The starting design is a 72-residue minibinder modelled against a MaoC-like domain-containing protein from Hyphomicrobiales. Every structure and binding outcome here is a computed prediction, and none has been measured in an assay.

Target sequence: MSVPEVGDRTEQELLLDVATIRAGAHLVGDFNPLHHDETVAASSRFGGIIASGAHTSALLAGLATRGFGKKSADDRGGVGVDYSVQFLAPALAGRTFRMEWSVATLERRKSGTIGRLEGKIVDTTDDVTVLTGKMTVLYFS

Starting binder sequence: DPLDAKAIAEDIIEASQEDGKKRVNLEYDDDETGETKFATLEGLPDPDDEEGYQRYLKRLTKTLKRMFGQPV

The predicted pose of the binder on its target:
């Protein structure tokens, strides 16, 4: 079984320059000038370009797939039951971030294992959490 | 080893009830077709509602069978 263990962690440094933020916002269809226009963003309460929350939440989800999902996908896979995020602070361009996931709980069931994962993105410049995430996955036996 | 849609549905319902959810959301990657399939089933019953549980279980089992490409 490729099911992770409680306390397993995965993490990845995330660099969000303006070009990356614009590309990510464009991909997800988020055309808010705060993600694209440096002049508008500089005049905003954020003081500069910020990443789209749709973009950063997708980046965090991808880390969960790479860290915990690939083993399940190769064997039997699983079904995603829930992914939720809370936006806590802006993700400013030019900052260094760390994305993390950990396995909070695992519950063996008759068809597989219910995993509850907790994740976050931290601005490592100020040690400020900008986004938290939670996932529930049933990993098939 | 085909997936046991009923057992999977039971596990999902019970985990979702434990988390206080009012619905079940599903995201399933079908390796044979390369398609990602989505479903949402409203009306997840309270844990003490046995009749509601049985009705919901029947609905979710059928949904999972369709997602897995199994006879309904």
């Amino acid at each position: 079984m490729s099911v992770p263990e409680v306390g397993d962690r995965t993490e990845q440094e995330l660099l969000l320059d303006v070009a990356t933020i614009r590309a990510g916002a464009h991909l997800v269809g988020d055309f808010n000038p705060l993600h694209h226009d440096e002049t508008v963003a500089a005049s905003s309460r954020f003081g500069g370009i910020i990443a789209s929350g749709a973009h950063t939440s997708a980046l965090l989800a991808g880390l969960a797939t790479r860290g915990f999902g690939k083993k399940s996908a190769d064997d039997r896979g699983g079904v995603g039951v829930d992914y939720s995020v809370q936006f806590l602070a802006p993700a400013l361009a030019g900052r260094t971030f760390r994305m993390e996931w950990s396995v909070a709980t695992l519950e063996r069931r008759k068809s597989g294992t219910i995993g509850r994962l907790e994740g976050k993105i931290v601005d490592t410049t100020d040690d400020v959490t900008v986004l938290t995430g939670k996932m529930t996955v049933l990993y098939f036996s | 080893d085909p997936l046991d849609a009923k057992a999977i549905a039971e596990d999902i319902i019970e985990a979702s009830q434990e988390d206080g959810k009012k619905r079940v959301n599903l995201e399933y990657d079908d390796d044979e077709t390369g398609e990602t399939k989505f479903a949402t089933l409203e009306g997840l019953p309270d844990p003490d509602d046995e009749e509601g549980y049985q009705r919901y279980l029947k609905r979710l089992t059928k949904t999972l069978k369709r997602m897995f490409g199994q006879p309904v």

The binder lays its first helix across the target's sheet. Binder I8, I12 and A15 meet a nonpolar patch made of target V81, I114, L138 and F140, while the helix's acidic residues face target R109, K110 and R116. The binder's first strand runs beside target V79 and G80, and binder L3, Y28 and F68 gather around target F140. Each candidate is made from the parent sequence, the best design so far, and compared with it. All edits are to the binder.

The first candidate carries D11W and N25Q. D11 rests against target R109 and hydrogen-bonds to target S111, including its backbone, while N25 only grazes target G80, V81 and D82. With these edits, the complex is predicted to form far less readily. The model finds no reliable placement for the binder. Tryptophan is bulky and cannot accept hydrogen bonds as aspartate does, a plausible cause, though N25Q may contribute.

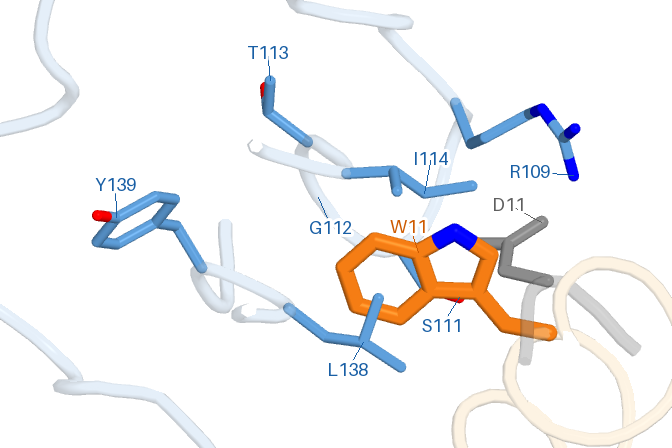
D11W near target R109, S111, I114 and L138, with the old side chain in gray, the new one in orange and target residues in blue. These views use one predicted model apiece and draw its polar contacts as dashes; the text counts only contacts that most of the models share.

The next edits are L3I and E18R. L3 leans on target F140, and E18 forms salt bridges with target R109 and R116 while lying near the like-charged target E107. Benchmarked against the parent sequence, this candidate ranks lower for predicted binding. I3 still reaches F140. R18 pairs with E107 but now faces the positive R109 and R116, and although binder D11 gains a salt bridge to R109, binder A7 and E10 lose target K110. The charge reversal probably suits this mostly basic patch poorly.

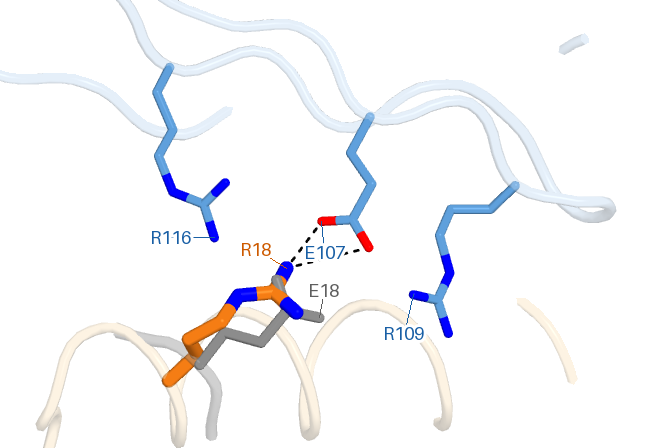
E18R beside target E107, R109 and R116.

S16G and L26S come next. S16 just brushes target V81, and L26, on the first strand, sits against target V79. The computed verdict is strongly destabilizing for binding. No dependable pose emerges. Serine gives up leucine's nonpolar bulk and glycine tends to loosen a helix, so either edit could be responsible.

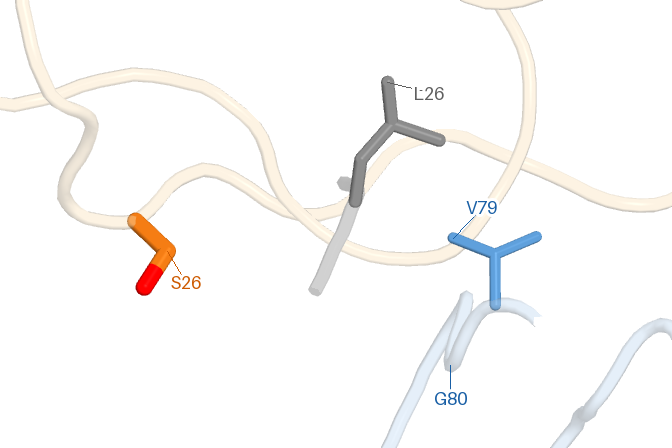
L26S near target V79 and G80, with the variant laid onto the earlier design's pose.

Another candidate combines D19S, L26F and Y28H. D19 makes a salt bridge with target R116, L26 contacts target V79, and Y28 lies against target F140. Per the model, binding moves sharply downward. The binder has no trustworthy position on the target. A lost charge pair, a larger ring by V79 and a more polar ring by F140 are all possible causes.

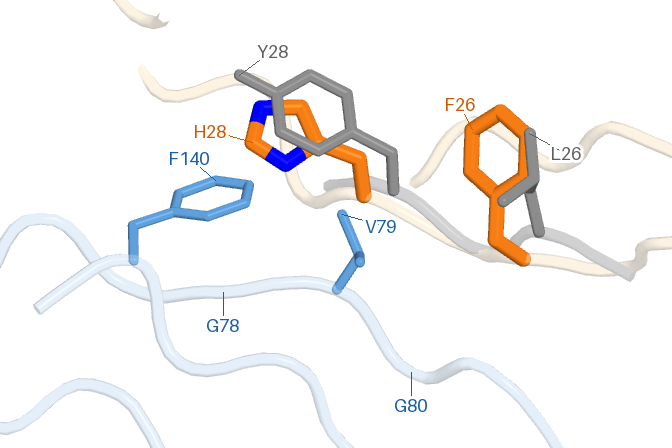
Y28H and L26F near target G78, V79, G80 and F140.

L3E and E10K alter L3, which touches target F140, and E10, which lies along target K110 in a salt bridge. If the binder takes both, its complex is expected to form less readily. Neither new residue holds a steady contact, and binder D1 and A7 let go of target R76 and K110, respectively. Glutamate is likely a poor partner for a phenyl ring, and lysine would be repelled by K110.

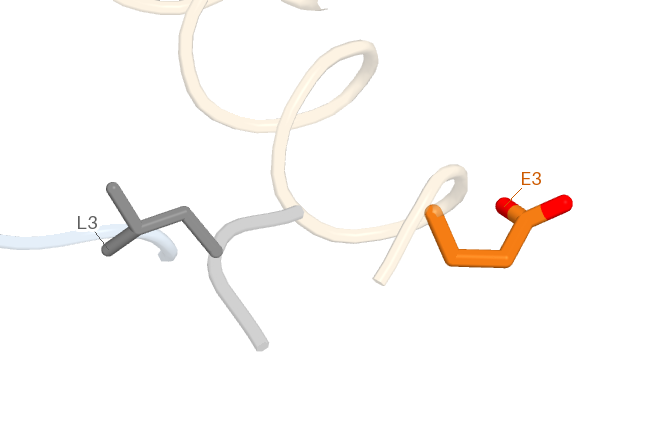
L3E, with the old binder laid onto the new pose and no target residue close enough to draw.

P2T, D11V and E27G are tried together. P2 skims target R76, D11 hydrogen-bonds to target S111, and E27 pairs backbone to backbone with target G80. Against the parent sequence, the candidate ranks far lower for modelled binding. Its placement is too uncertain to read contacts from. Valine lacks the carboxylate that engages S111, and glycine may make the strand too flexible, but these effects cannot be separated.

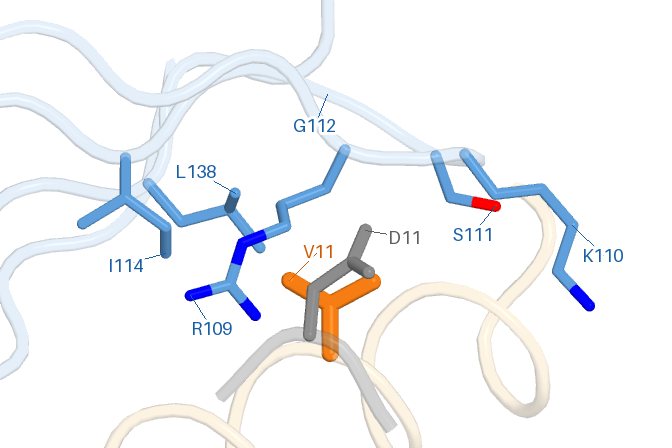
D11V near target R109, K110, S111 and I114.

The following candidate has D1E and A7E. D1 makes a backbone hydrogen bond to target R76, and A7 nestles against target K110. The predicted effect on binding is roughly neutral. E1 keeps the bond, while E7 only grazes target K110 and S111. Placing an acid near a lysine evidently does not guarantee a salt bridge. Neither edit is carried forward.

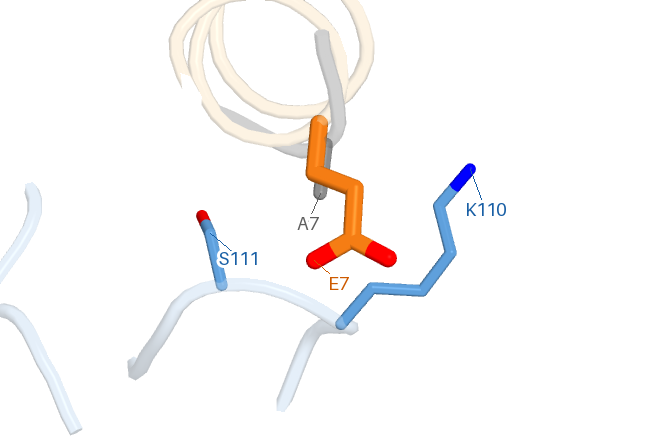
A7E beside target K110 and S111.

I12L and D19E follow. I12 fits against target V81 and L138, and D19 pairs with target R116. Relative to the parent sequence, modelled binding moves downward. L12 keeps L138 but trades V81 for target V79. E19 retains the salt bridge and also comes close to the acidic target D82. Altered packing or charge repulsion may outweigh a new backbone hydrogen bond from binder P2 to target R76.

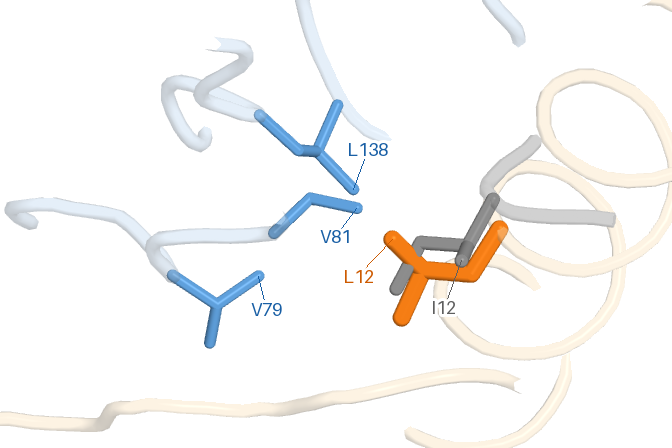
I12L among target V79, V81 and L138.

The next set is I8Y, A15G and N25S. I8 contacts target S111, L138 and F140, A15 sits on target I114, and N25 lightly touches target G80 through D82. With these edits, the complex is predicted to form less readily. Y8 keeps the same partners and S25 remains marginal, but G15 makes only glancing contact, and binder A7 and E10 lose target K110. The missing methyl group or the larger ring may unsettle the helix.

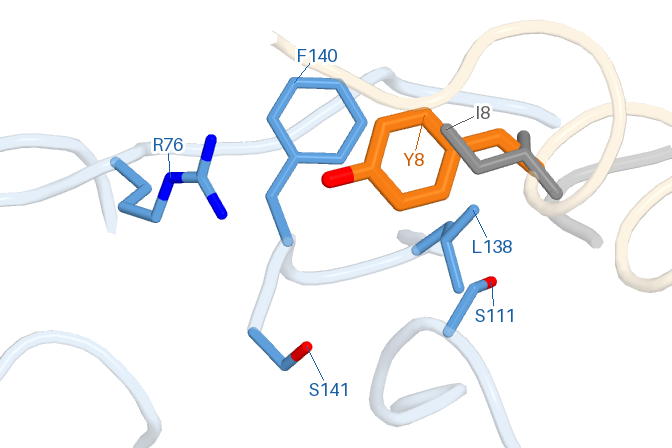
I8Y near target R76, S111, L138 and F140.

D19N is paired with E35T. D19 has its salt bridge to target R116, while E35, on the second strand, has no lasting target contact. Benchmarked against the parent sequence, this candidate ranks higher for predicted binding. N19 hydrogen-bonds to target R116 and T136, and T35 stays off the interface. Binder K21 now packs against target D82, while binder E10 loses its packing on target K110. A neutral amide may suit a site flanked by both R116 and D82, although E35T could share the credit. Both edits enter the parent sequence.

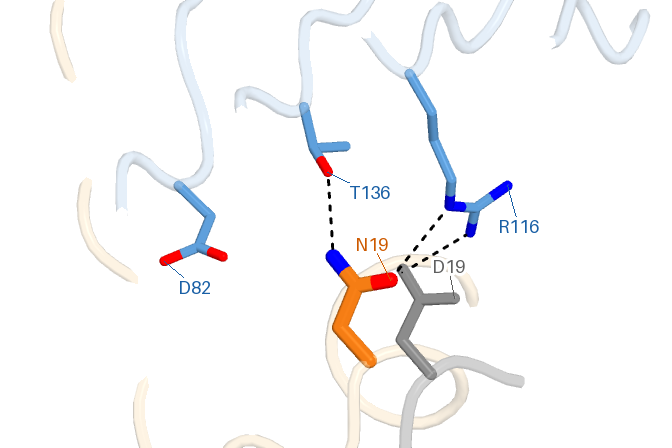
D19N among target D82, R116 and T136.

D1E returns, this time with L44V. D1 bonds through the backbone to target R76, and L44 lies in a loop without steady target contact. The computed verdict is stabilizing for binding. E1 keeps its bond, V44 makes no contact, and binder N25 gains a backbone hydrogen bond with target V81, extending the strand pairing. D1E gave no gain alongside A7E, so an indirect effect of L44V is possible but unproven. Both edits are carried forward.

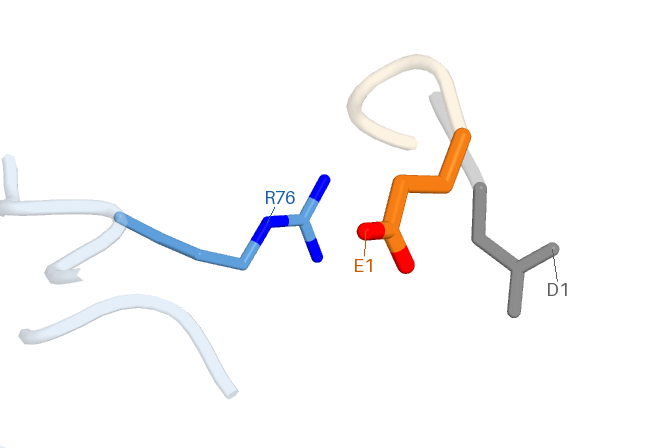
D1E beside target R76.

L41V and D46E change a second-strand residue and a loop residue, neither in regular contact with the target. Per the model, binding stays about where it was. The new side chains also stay off the interface, as might be expected of conservative swaps there. The parent sequence is unchanged.

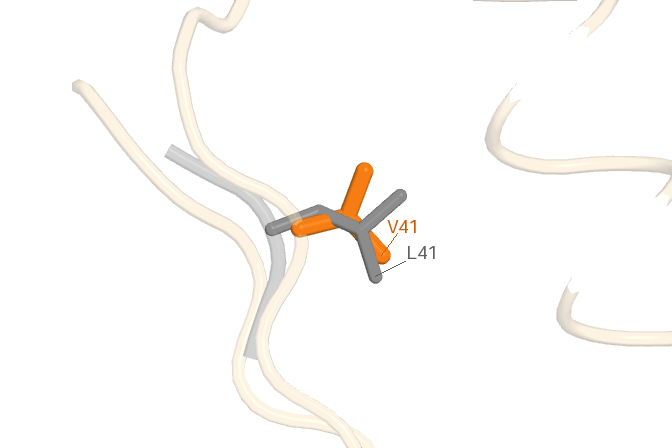
L41V, with no target residue near enough to be shown.

The next candidate has S16A and T40V. S16 grazes target V81, and T40, on the second strand, has no stable target contact. If the binder takes these edits, its complex is expected to form less readily. A16 loses the faint touch, and V40 gains none. The contacts do little to explain the drop; the lost hydroxyl groups might matter within the binder itself.

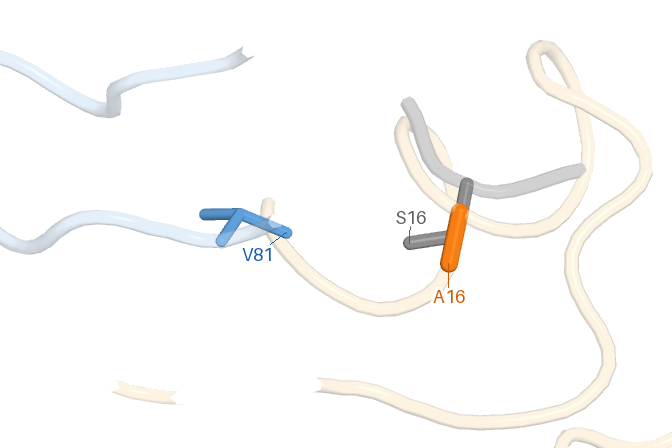
S16A near target V81.

E1R, D31E and F38T are made together. E1 has the backbone hydrogen bond to target R76, D31 by now lies against target K70 in a salt bridge, and F38 has no steady target contact. Against the parent sequence, the candidate ranks higher for modelled binding. R1 keeps the bond despite bringing a like charge near R76, E31 keeps the K70 contacts, and T38 stays off the target. The contacts do not explain the gain. All three edits join the parent sequence.

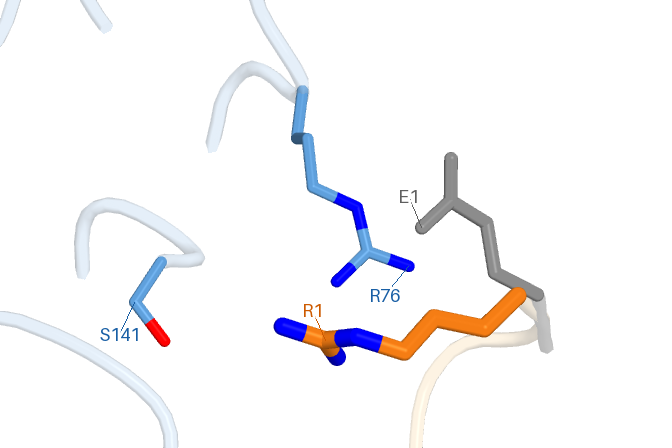
E1R near target R76 and S141.

R1W and D11Y replace R1, bonded through the backbone to target R76, and D11, which meets target R109 and S111. The predicted effect is heavily destabilizing for binding. The model cannot settle on a pose. Every candidate that replaces D11 has ended this way, which suggests its small, hydrogen-bonding carboxylate matters, though each carried other edits too.

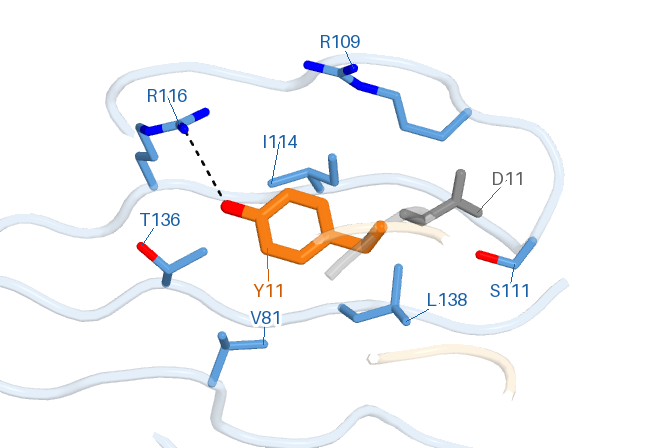
D11Y near target R109, S111, I114 and R116.

E10L and E27L remove the acid that pairs with target K110 and change the strand residue whose backbone meets target G80. Per the model, binding falls steeply. No credible pose remains. Leucine can still make backbone hydrogen bonds, so losing the K110 salt bridge is a plausible cause, but exchanging two charges for greasy side chains could also disturb the binder more broadly.

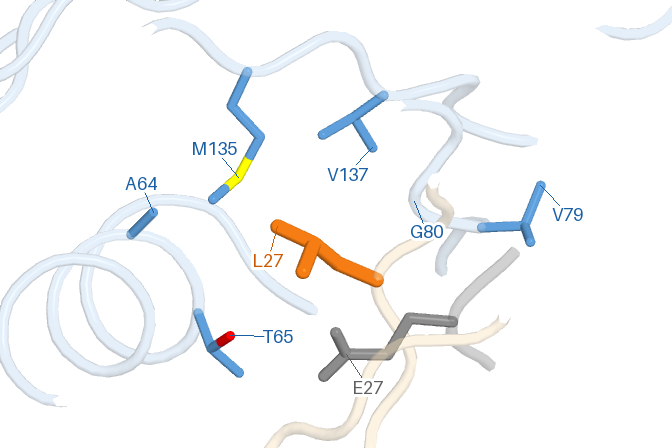
E27L near target T65, V79 and G80, with the variant laid onto the earlier design's pose.

R1S and E31A act on R1, with its backbone bond to target R76, and E31, with its salt bridge to target K70. With both, the complex is predicted to form about as readily. S1 keeps the bond and A31 loses K70, while binder I12 regains a contact with target L138 that had lapsed. The K70 pairing appears dispensable, unless the other changes offset its loss. The edits are not kept.

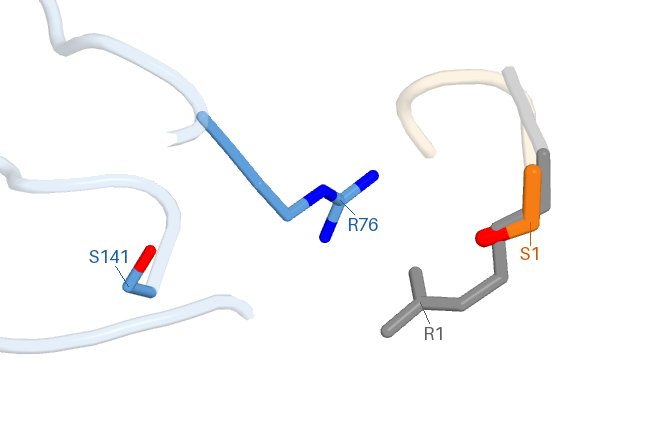
R1S near target R76 and S141.

E18Q and L26I alter the glutamate that bridges target R109 and R116 and the leucine on target V79. Benchmarked against the parent sequence, this candidate ranks lower for predicted binding. Q18 still reaches both arginines, but through hydrogen bonds without charge pairing. I26 stays on V79, joined by binder Y28. Together with E18R, this suggests that position 18 prefers a negative charge, although L26I may also cost something.

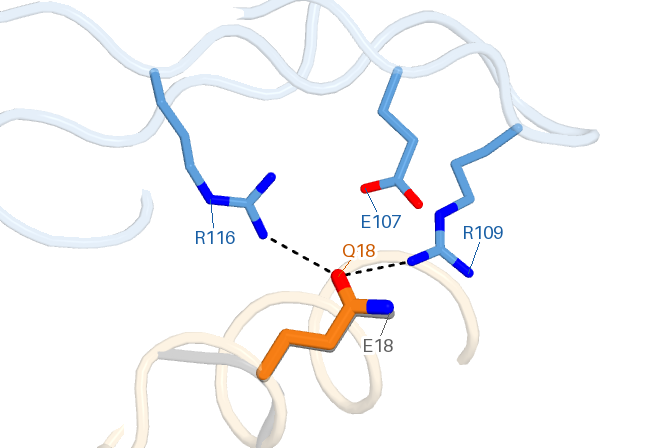
E18Q beside target E107, R109 and R116.

E27Y and D29N both fall on the first strand, where E27 pairs with the backbone of target G80 and D29 brushes target T65. The computed verdict is about neutral for binding. Y27 keeps the backbone bond and settles against T65, while N29 has no steady contact. Binder I12 picks up target L138 and binder N19 hydrogen-bonds to target D82, but binder K21 and E31 lose their salt bridges to target D82 and K70. Gains and losses seem to cancel, and the parent sequence stands.

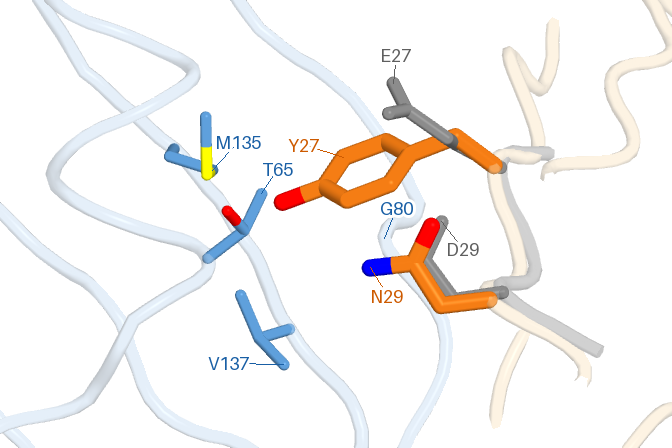
E27Y and D29N near target T65, G80, M135 and V137.

The best design overall is the candidate that introduced E1R, D31E and F38T. It differs from the start by D1R, D19N, D31E, E35T, F38T and L44V, and its predicted binding is far better, with a confidently modelled interface.

Final binder sequence: RPLDAKAIAEDIIEASQENGKKRVNLEYDDEETGTTKTATLEGVPDPDDEEGYQRYLKRLTKTLKRMFGQPV

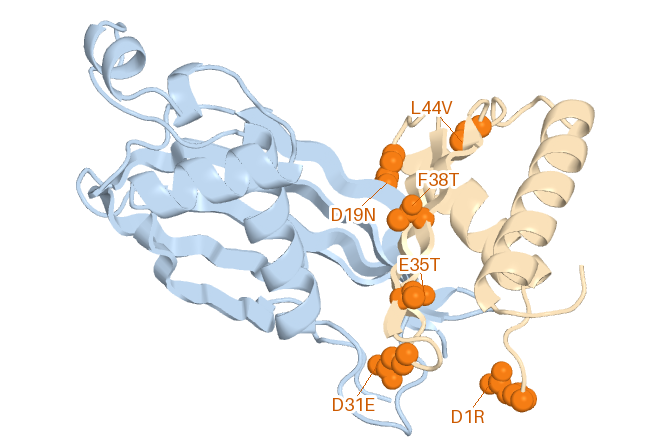
The final complex, with the target in pale blue, the binder in pale orange and the side chains that differ from the start as orange spheres.

For this target, the predictions favor a helix with acids facing the basic residues: D11 at target R109 and S111, E10 at target K110, and E14 and E18 toward target R109, with E18 also reaching R116. At binder position 19, between target R116 and D82, they lean toward neutral asparagine. The nonpolar contacts come from binder I8, I12 and A15 on target L138, V81 and I114, from binder L26 on target V79, and from binder L3, Y28 and F68 around target F140. Binder positions 25 and 27 add backbone pairing with target V81 and G80, and position 1 holds target R76 with acidic, basic or small polar side chains alike.

Because edits always came in groups, these preferences are inferences. The predictions argue against bulky or nonpolar replacements for D11, removing or reversing the charge at binder positions 10 and 18, putting a charge at position 3, introducing glycine into the contacting helix or strand, and exchanging L26 for serine, phenylalanine or even isoleucine.